Researcher: What is the target, and what are we starting from?

Modeller: The target is a HIT domain-containing protein, possibly just one domain of it. The family is named for its histidine triad motif.
Target sequence: MGEATLFERIVEGSLPSHPVARGQGWYAFLDVFPRRPGHTLVVPERGVPRLADLGPEERRLLMDGVAEAQRRLSAVFDTEDFLVLIHDGAGAGQEVPHVHVHVLPRTPGDGGHALPFLWPDSQGGRADDEELAAWSQDLVKA
Starting binder, a 79-residue minibinder: QLSSAERIDELVKLADRLRELARGASPDDPDAFERRMEDLVADFMDSMGGDSSRDAYMVAYALQAFEEAVDELRRRRRQ

Structure prediction before any mutation:
Amino acid sequence: MGEATLFERIVEGSLPSHPVARGQGWYAFLDVFPRRPGHTLVVPERGVPRLADLGPEERRLLMDGVAEAQRRLSAVFDTEDFLVLIHDGAGAGQEVPHVHVHVLPRTPGDGGHALPFLWPDSQGGRADDEELAAWSQDLVKA
Amino acid sequence: QLSSAERIDELVKLADRLRELARGASPDDPDAFERRMEDLVADFMDSMGGDSSRDAYMVAYALQAFEEAVDELRRRRRQ
């Protein structure tokens, strides 16, 4: 077996955590550096760094865990709205090389931002249709 | 210099030692056990160096392991 990740040690109980829920193939626990009250991480049991490195069943079970975390967070934080995101790979901001889904409860006035703020210099205007078509052609052939 | 994997192993060892202290604690002097646990965490922090910005996750989980052990010690006293 290779070296266990930080989150594998948390899943197995070698390191402590503040649990939200656990189910087949997944574990949900509170982030120790929360961006908002209730900031939750949902992880697969197997420590792989990329979403694509999980098998199809592992990805399905992970999303079941996300849904259960949302249900529990809704009951405590009285919201149905969440930001759900993955930093997939170190270049996208992943700091622990183990897939983890961030689940953040959202409420009016919470100071959070939507997707456009991640690239504040982006105009966010309507895309060039010729450019979209060219990318689409390349992507569907990949 | 410890690798990332070696640092994780040291953190697990700290968590195990804190758990063992909490489980073996005499109910007669809980403050003494808390002080021993504080000393273990301090030694771990020293082994990580003085600059915790590089090892923020290690520091956070070490403090969480301490808190778990203190909570366990307090639960055993109430039983």
């Amino acid at each position: 077996m290779g070296e266990a990740t930080l989150f594998e040690r948390i899943v197995e109980g070698s390191l402590p955590s503040h649990p939200v829920a656990r189910g087949q193939g997944w574990y949900a626990f509170l982030d120790v550096f929360p961006r908002r009250p209730g900031h939750t991480l949902v992880v697969p049991e197997r420590g792989v760094p990329r979403l694509a490195d999980l098998g199809p069943e592992e990805r399905r079970l992970l999303m079941d865990g996300v849904a259960e975390a949302q249900r529990r967070l809704s009951a405590v934080f009285d919201t149905e709205d969440f930001l759900v995101l993955i930093h997939d790979g170190a270049g996208a901001g992943q700091e622990v090389p183990h897939v983890h889904v961030h689940v953040l409860p959202r409420t009016p006035g919470d100071g959070g931002h939507a997707l456009p703020f991640l690239w504040p210099d982006s105009q966010g205007g309507r895309a060039d249709d010729e450019e979209l078509a060219a990318w689409s052609q390349d992507l569907v052939k990949a | 210099q410890l690798s990332s994997a070696e640092r994780i192993d040291e953190l697990v060892k700290l968590a195990d030692r804190l758990r063992e202290l909490a489980r073996g604690a005499s109910p007669d002097d809980p403050d003494a056990f808390e002080r021993r646990m504080e000393d273990l965490v301090a030694d771990f922090m020293d082994s990580m160096g003085g600059d915790s910005s590089r090892d923020a996750y290690m520091v956070a989980y070490a403090l969480q392991a301490f808190e778990e052990a203190v909570d366990e010690l307090r639960r055993r006293r109430r039983q």

Researcher: Where does the binder sit?

Modeller: On a patch built from the target's N-terminal stretch (E3 to I10), the loop from G13 to H18, the segment from F29 to F33, and E95 to P97. It mixes greasy residues (L6, L15, P16, V32, F33) with charged ones (R9, D31, E95). The binder meets it with helices 1 and 3. All structures and binding outcomes here come from computation; none is a laboratory measurement.

Researcher: Begin near the start of helix 1. Does S4→T leave binding intact?

Modeller: Yes, the prediction is essentially untouched, and the starting design stays the reference. Neither S4 nor T4 holds a steady contact with the target. The replacement swaps one small polar side chain for another, which probably explains the indifference.

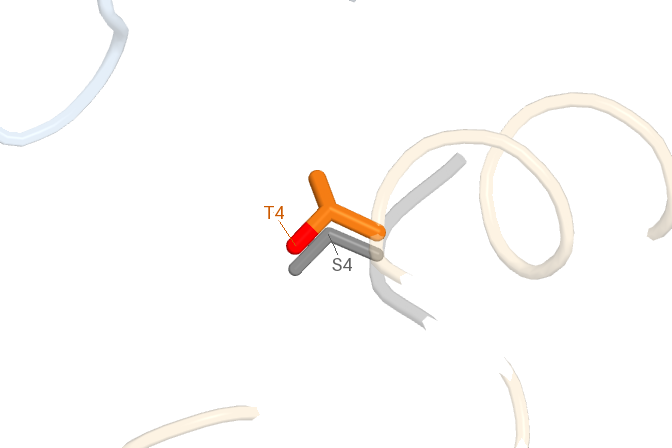
S4→T on the binder, old side chain gray and new one orange, with no target residue close enough to be drawn. Throughout, dashed lines are the polar contacts of just the one model drawn; a bond that most other predictions lack is treated as absent in the text.

Researcher: At the other end of helix 1, will R19→I let the binder engage the target more strongly?

Modeller: No, far less strongly, by prediction. In the reference, R19's side chain hydrogen-bonds to the backbone of the target's G13 and S14. With I19 the model settles on no trustworthy placement, so its contacts can't be read. A likely reason is that isoleucine's side chain cannot hydrogen-bond. The reference stays.

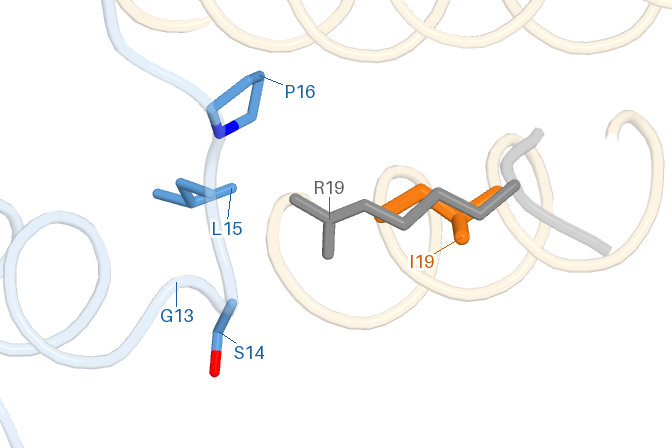
R19→I laid onto the earlier design's pose, near target residues G13, S14, L15 and P16.

Researcher: If you have time, could you check for me whether L11→R/R19→H gives the target a stronger partner than the reference?

Modeller: No, a much weaker one is predicted, so the reference is unchanged. L11 packs against the target's L15, and R19 holds the G13 and S14 backbone; the double replacement leaves no reliable pose. Putting a charge where leucine meets leucine is a plausible cause, but the two changes come together and neither can be blamed alone.

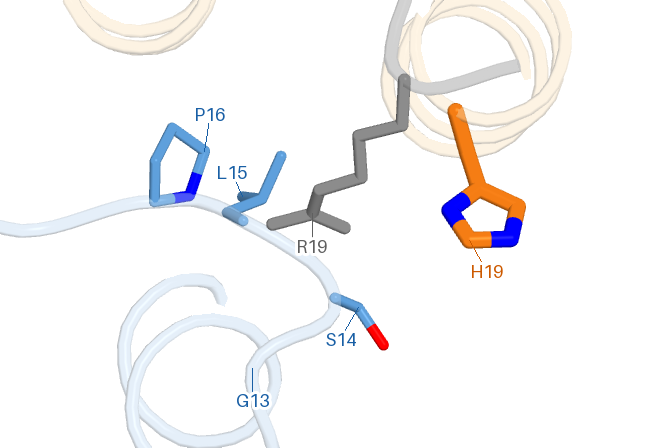
R19→H, from the double replacement, laid onto the earlier design's pose near target residues G13, S14, L15 and P16.

Researcher: Over to helix 3. Would Q64→R help or hurt the interaction with the target?

Modeller: Neither, really; the predicted binding is about the same, and the reference stays. Q64 packs against the target's P16 and H18 and hydrogen-bonds to H18 and to the backbone of P16. R64 keeps the packing but not those hydrogen bonds, which suggests they add little here.

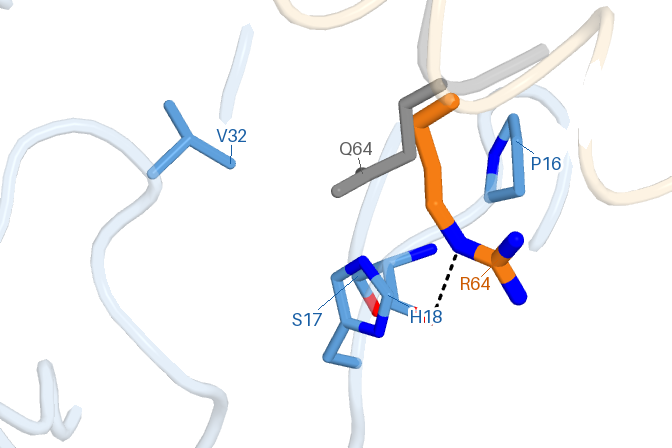
Q64→R on the binder, with target residues P16, S17, H18 and V32.

Researcher: If R54→E went into the binder, also on helix 3, would the complex with the target be more or less stable?

Modeller: More stable, by a plain margin in the prediction, so this design becomes the reference. R54 has no steady contact, while E54 only grazes L6, E95, V96 and P97. Nearby, the binder's S53 now hydrogen-bonds to E95 and I8 reaches T5, though Q64 loses its bond to the P16 backbone. Charge alone doesn't explain the gain, since E54 lies near the target's like-charged E95.

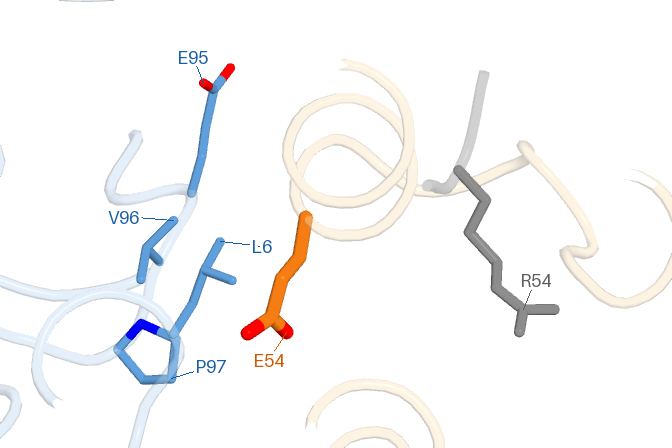
R54→E, with the old binder laid onto the new pose, near target residues L6, E95, V96 and P97.

Researcher: Does E68→A, further along helix 3, leave binding intact?

Modeller: No, it is predicted to impair binding, plainly though not drastically, and the E54 design remains the reference. E68 packs against the target's P16; A68 has no steady contact, probably because its side chain is so short. Q64 regains a hydrogen bond to the P16 backbone but loses its packing there, and Y57 loses a hydrogen bond to D31.

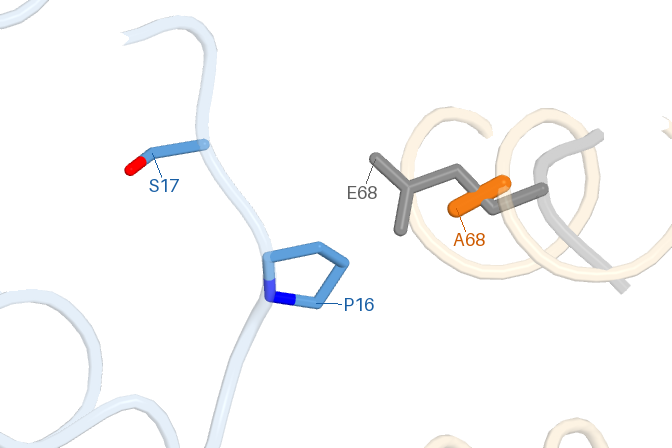
E68→A on the binder, with target residues P16 and S17.

Researcher: Back on helix 1, will I8→L/L11→F let the binder engage the target more strongly?

Modeller: No, the model expects far weaker engagement, and the reference holds. I8 packs on the target's T5 and L6, and L11 on L15. Both replacements are still greasy, yet the pose becomes unreliable. Shape may matter as well as greasiness, but this pair can't show which position is at fault.

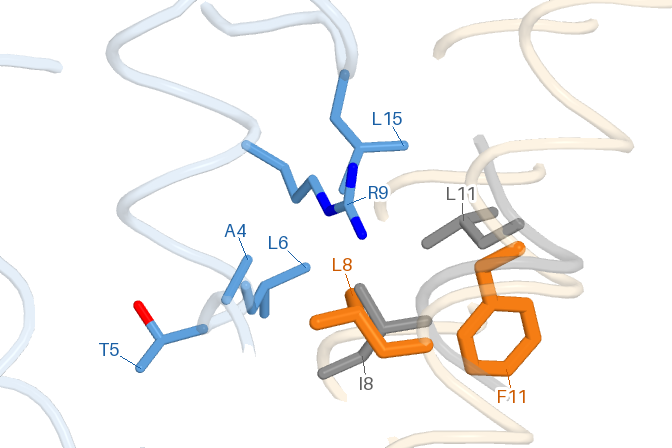
I8→L/L11→F on the binder, with target residues A4, T5, L6, R9 and L15.

Researcher: If you have time, could you check for me whether Y57→D, on helix 3, gives the target a stronger partner than the reference?

Modeller: No, a far weaker one is predicted, and the reference stays. Y57 packs on the target's V32 and F33 and hydrogen-bonds to D31. With D57 no dependable pose emerges. Aspartate has no aromatic ring to lay against those greasy residues, which likely accounts for much of the loss.

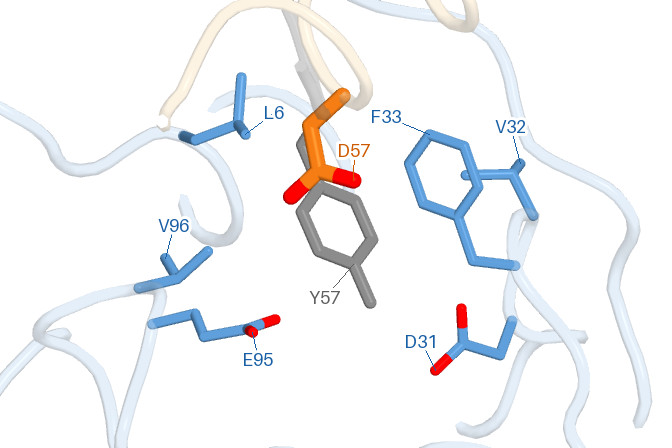
Y57→D laid onto the earlier design's pose, near target residues L6, D31, V32, F33, E95 and V96.

Researcher: Would L11→V, alone this time, help or hurt the interaction with the target?

Modeller: Hurt, and badly, according to the prediction; the reference keeps L11. That leucine packs against the target's L15, and with V11 the model can't place the binder with confidence. Valine is greasy but smaller, so it may fill the spot less well.

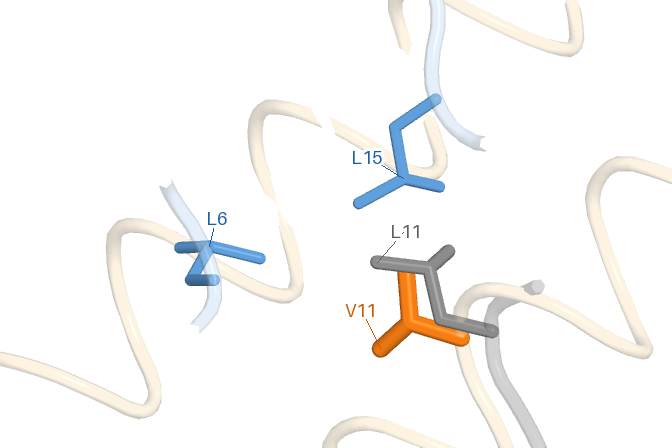
L11→V on the binder, with target residues L6 and L15.

Researcher: If D28→R went into the loop after helix 1, would the complex with the target be more or less stable?

Modeller: About equally stable, as modelled, so the reference doesn't change. Neither D28 nor R28 has a steady contact with the target. Even a full reversal of charge seems to matter little this far from the interface.

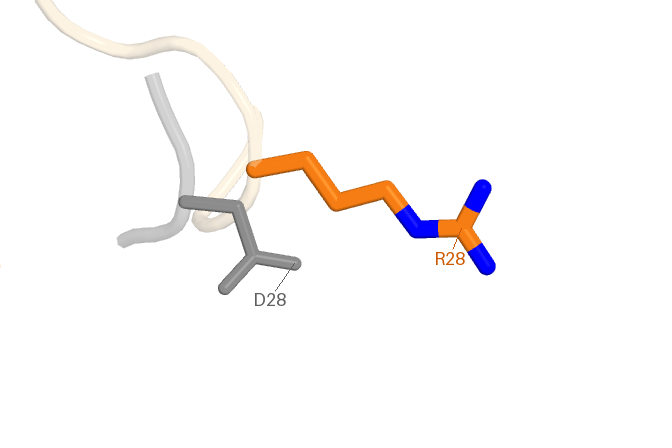
D28→R on the binder, with no target residue close enough to be drawn.

Researcher: Does L11→I leave binding intact?

Modeller: No, it severely impairs the predicted binding, and L11 stays in the reference. The packing on the target's L15 can't be confirmed for I11, because the pose is again uncertain. Isoleucine matches leucine in size and greasiness but branches differently, so side-chain shape looks important here.

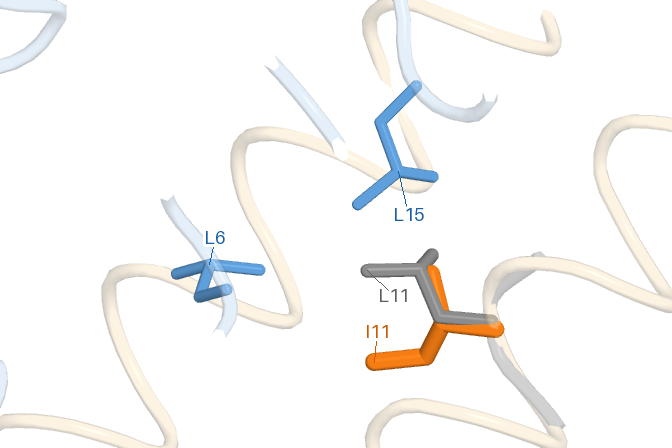
L11→I on the binder, with target residues L6 and L15.

Researcher: Two positions earlier, will D9→W let the binder engage the target more strongly?

Modeller: No, far less strongly, the prediction says, and the reference stands. D9 forms a salt bridge with the target's R9. W9 is uncharged and can't replace it, which probably contributes to the loss of a credible pose.

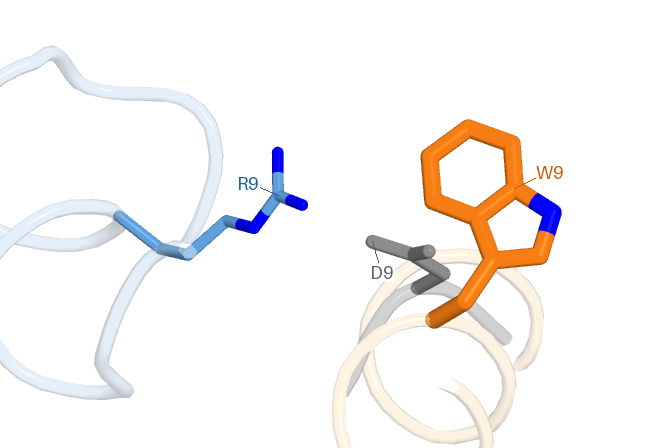
D9→W on the binder, with target residue R9.

Researcher: If you have time, could you check for me whether V12→Q gives the target a stronger partner than the reference?

Modeller: No, it is predicted to be a far weaker one, so V12 stays. V12 packs on the target's R9, S14 and L15. Q12 still touches S14 and L15 and even adds hydrogen bonds to R9 and S14, while Y57 loses its bond to D31. The contact list doesn't really explain so large a drop; one possibility is that a polar side chain suits this partly greasy spot poorly.

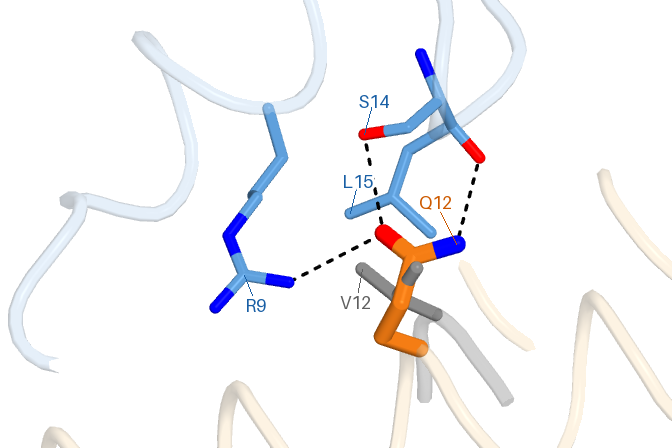
V12→Q on the binder, with target residues R9, S14 and L15.

Researcher: On helix 3, beside E54, would S53→G help or hurt the interaction with the target?

Modeller: Help, plainly, in the prediction, and this design becomes the reference. That is surprising on contacts alone: S53 packs on and hydrogen-bonds to the target's E95, while G53 only brushes it. Y57 does gain packing on D31, but that is thin evidence for a cause, and the contacts leave the gain largely unexplained.

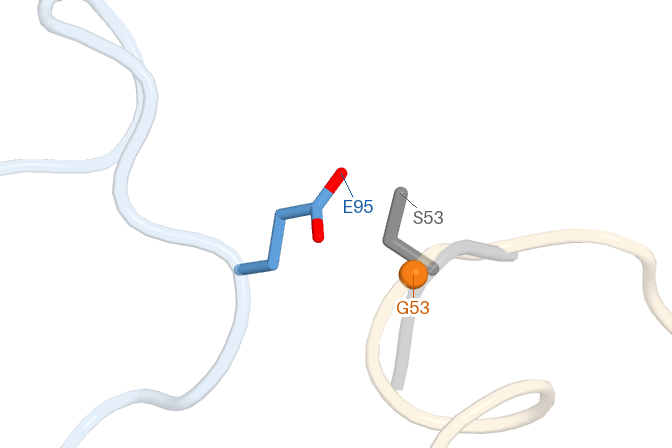
S53→G on the binder, with target residue E95.

Researcher: If A5→H/L11→M went into helix 1, would the complex with the target be more or less stable?

Modeller: Much less stable, by prediction, and the reference is kept. A5 packs on the target's E3 and L11 on L15; with both replaced, the model finds no convincing pose. The loss of L11 fits the earlier results at that position, but H5 may contribute too.

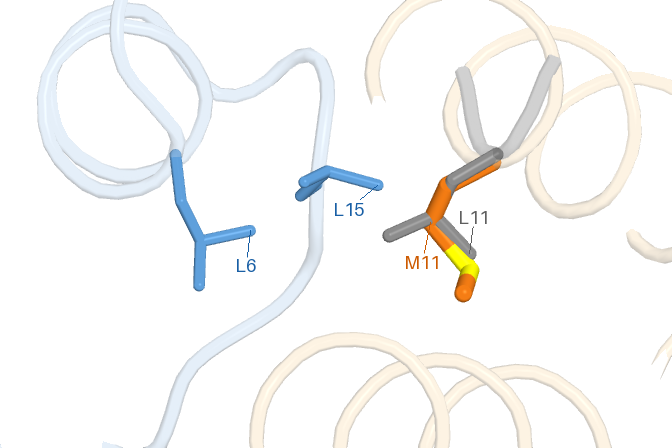
L11→M, from the double replacement, with target residues L6 and L15.

Researcher: Does A5→S leave binding intact?

Modeller: Yes, the predicted binding is essentially untouched, and the reference still carries A5. Both A5 and S5 pack on the target's E3. The two side chains are similarly small, which probably explains the tie.

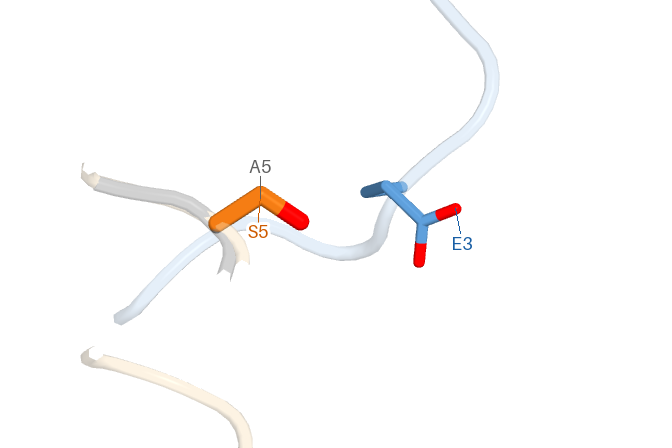
A5→S on the binder, with target residue E3.

Researcher: On helix 3, will Q64→V/F66→A let the binder engage the target more strongly?

Modeller: Yes, plainly more strongly, as predicted, and this design becomes the reference. Q64 packs on the target's P16 and H18; V64 keeps only P16. Neither F66 nor A66 has a steady contact. Elsewhere, R19 regains its bond to the G13 backbone and E68 its packing on P16, while M58 and Y61 let go of L6. Greasy valine may suit proline, but the credit can't be divided between the two replacements.

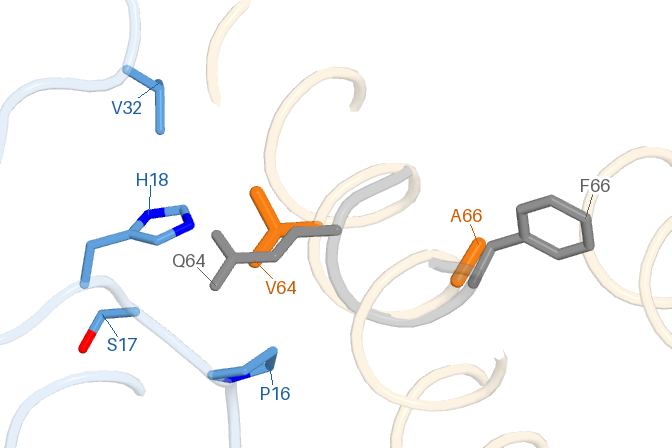
Q64→V/F66→A on the binder, with target residues P16, S17, H18 and V32.

Researcher: If you have time, could you check for me whether L11→W/A60→G gives the target a stronger partner than the reference?

Modeller: No, a far weaker one is predicted, and the reference is unchanged. L11 packs on the target's L15, and A60 on V32 and F33. The double replacement yields no secure pose. Tryptophan is much bulkier than leucine and may not fit, though the part played by G60 is unknown.

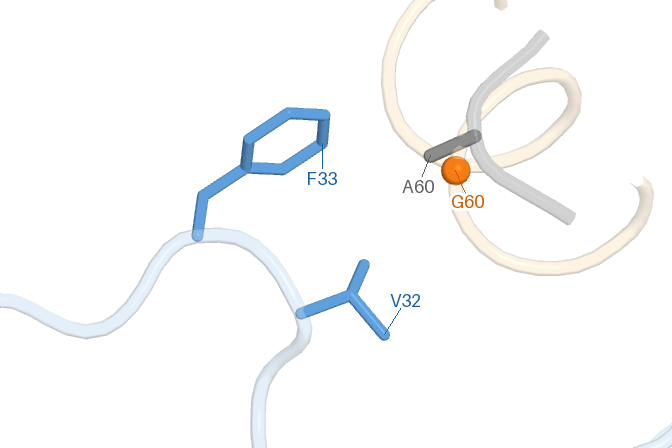
A60→G, from the double replacement, with target residues V32 and F33.

Researcher: Would E54→K/V64→F help or hurt the interaction with the target?

Modeller: Hurt, severely, in the prediction, so the reference stays. K54 loses E54's faint contacts with L6, E95, V96 and P97. F64 touches more of the target than V64 does, adding S17 and H18 to P16, but Y57 loses D31, A60 loses V32 and A65 loses P16. The larger ring may disturb its neighbours, although K54 could share the blame.

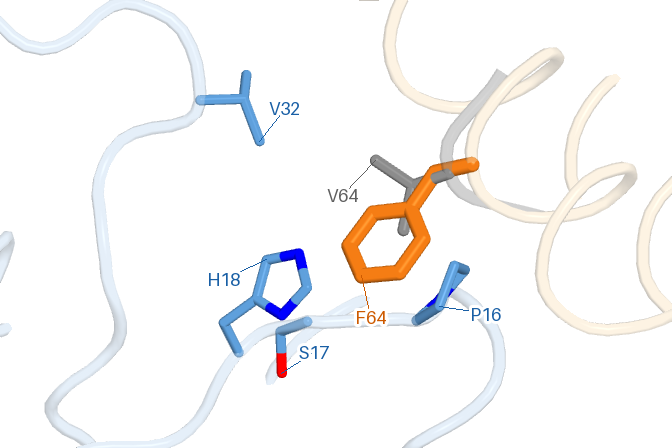
V64→F, from the double replacement, with target residues P16, S17, H18 and V32.

Researcher: Which design stands as the best, then?

Modeller: The one carrying R54→E, S53→G and Q64→V/F66→A. It is predicted to bind far better than the starting design, with a confidently modelled interface.
Best design: QLSSAERIDELVKLADRLRELARGASPDDPDAFERRMEDLVADFMDSMGGDSGEDAYMVAYALVAAEEAVDELRRRRRQ

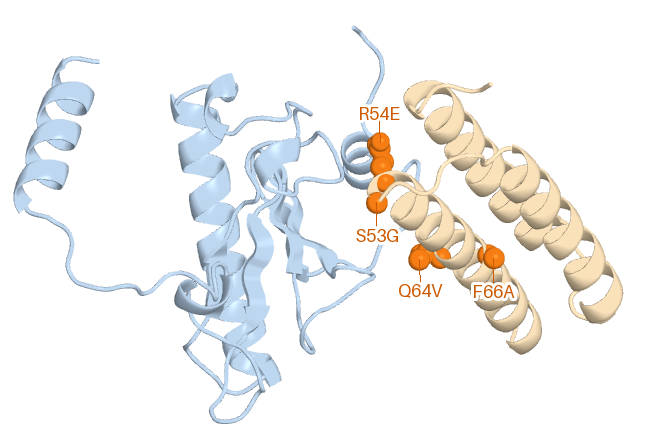
The whole complex, target pale blue and binder pale orange, with the side chains that differ from the start shown as orange spheres.

Researcher: What does this target want from a binder?

Modeller: The predictions favor a greasy core framed by a few well-placed polar contacts. On helix 1, keep leucine at 11 against the target's L15: valine and isoleucine each fail alone, and every other replacement tried there fails in company. Keep a greasy side chain at 12, an acid at 9 to pair with the target's R9, and arginine at 19 for the G13 and S14 backbone. I8 is best left alone, though its only test is a shared one. Position 5 accepts alanine or serine.

On helix 3, the predictions favor an aromatic residue at 57 over D31, V32 and F33, with small A60 beside it, and a side chain longer than alanine at 68 to cover P16. Position 64 tolerates glutamine or arginine; valine looks better and phenylalanine worse, but both come with a second change. Glutamate at 54 and glycine at 53 are favored for reasons the contacts don't settle.

Avoid swapping one greasy residue for another at 11 as if they were equal, and avoid counting contacts as proof: Q12 gains hydrogen bonds and is still predicted to bind far worse.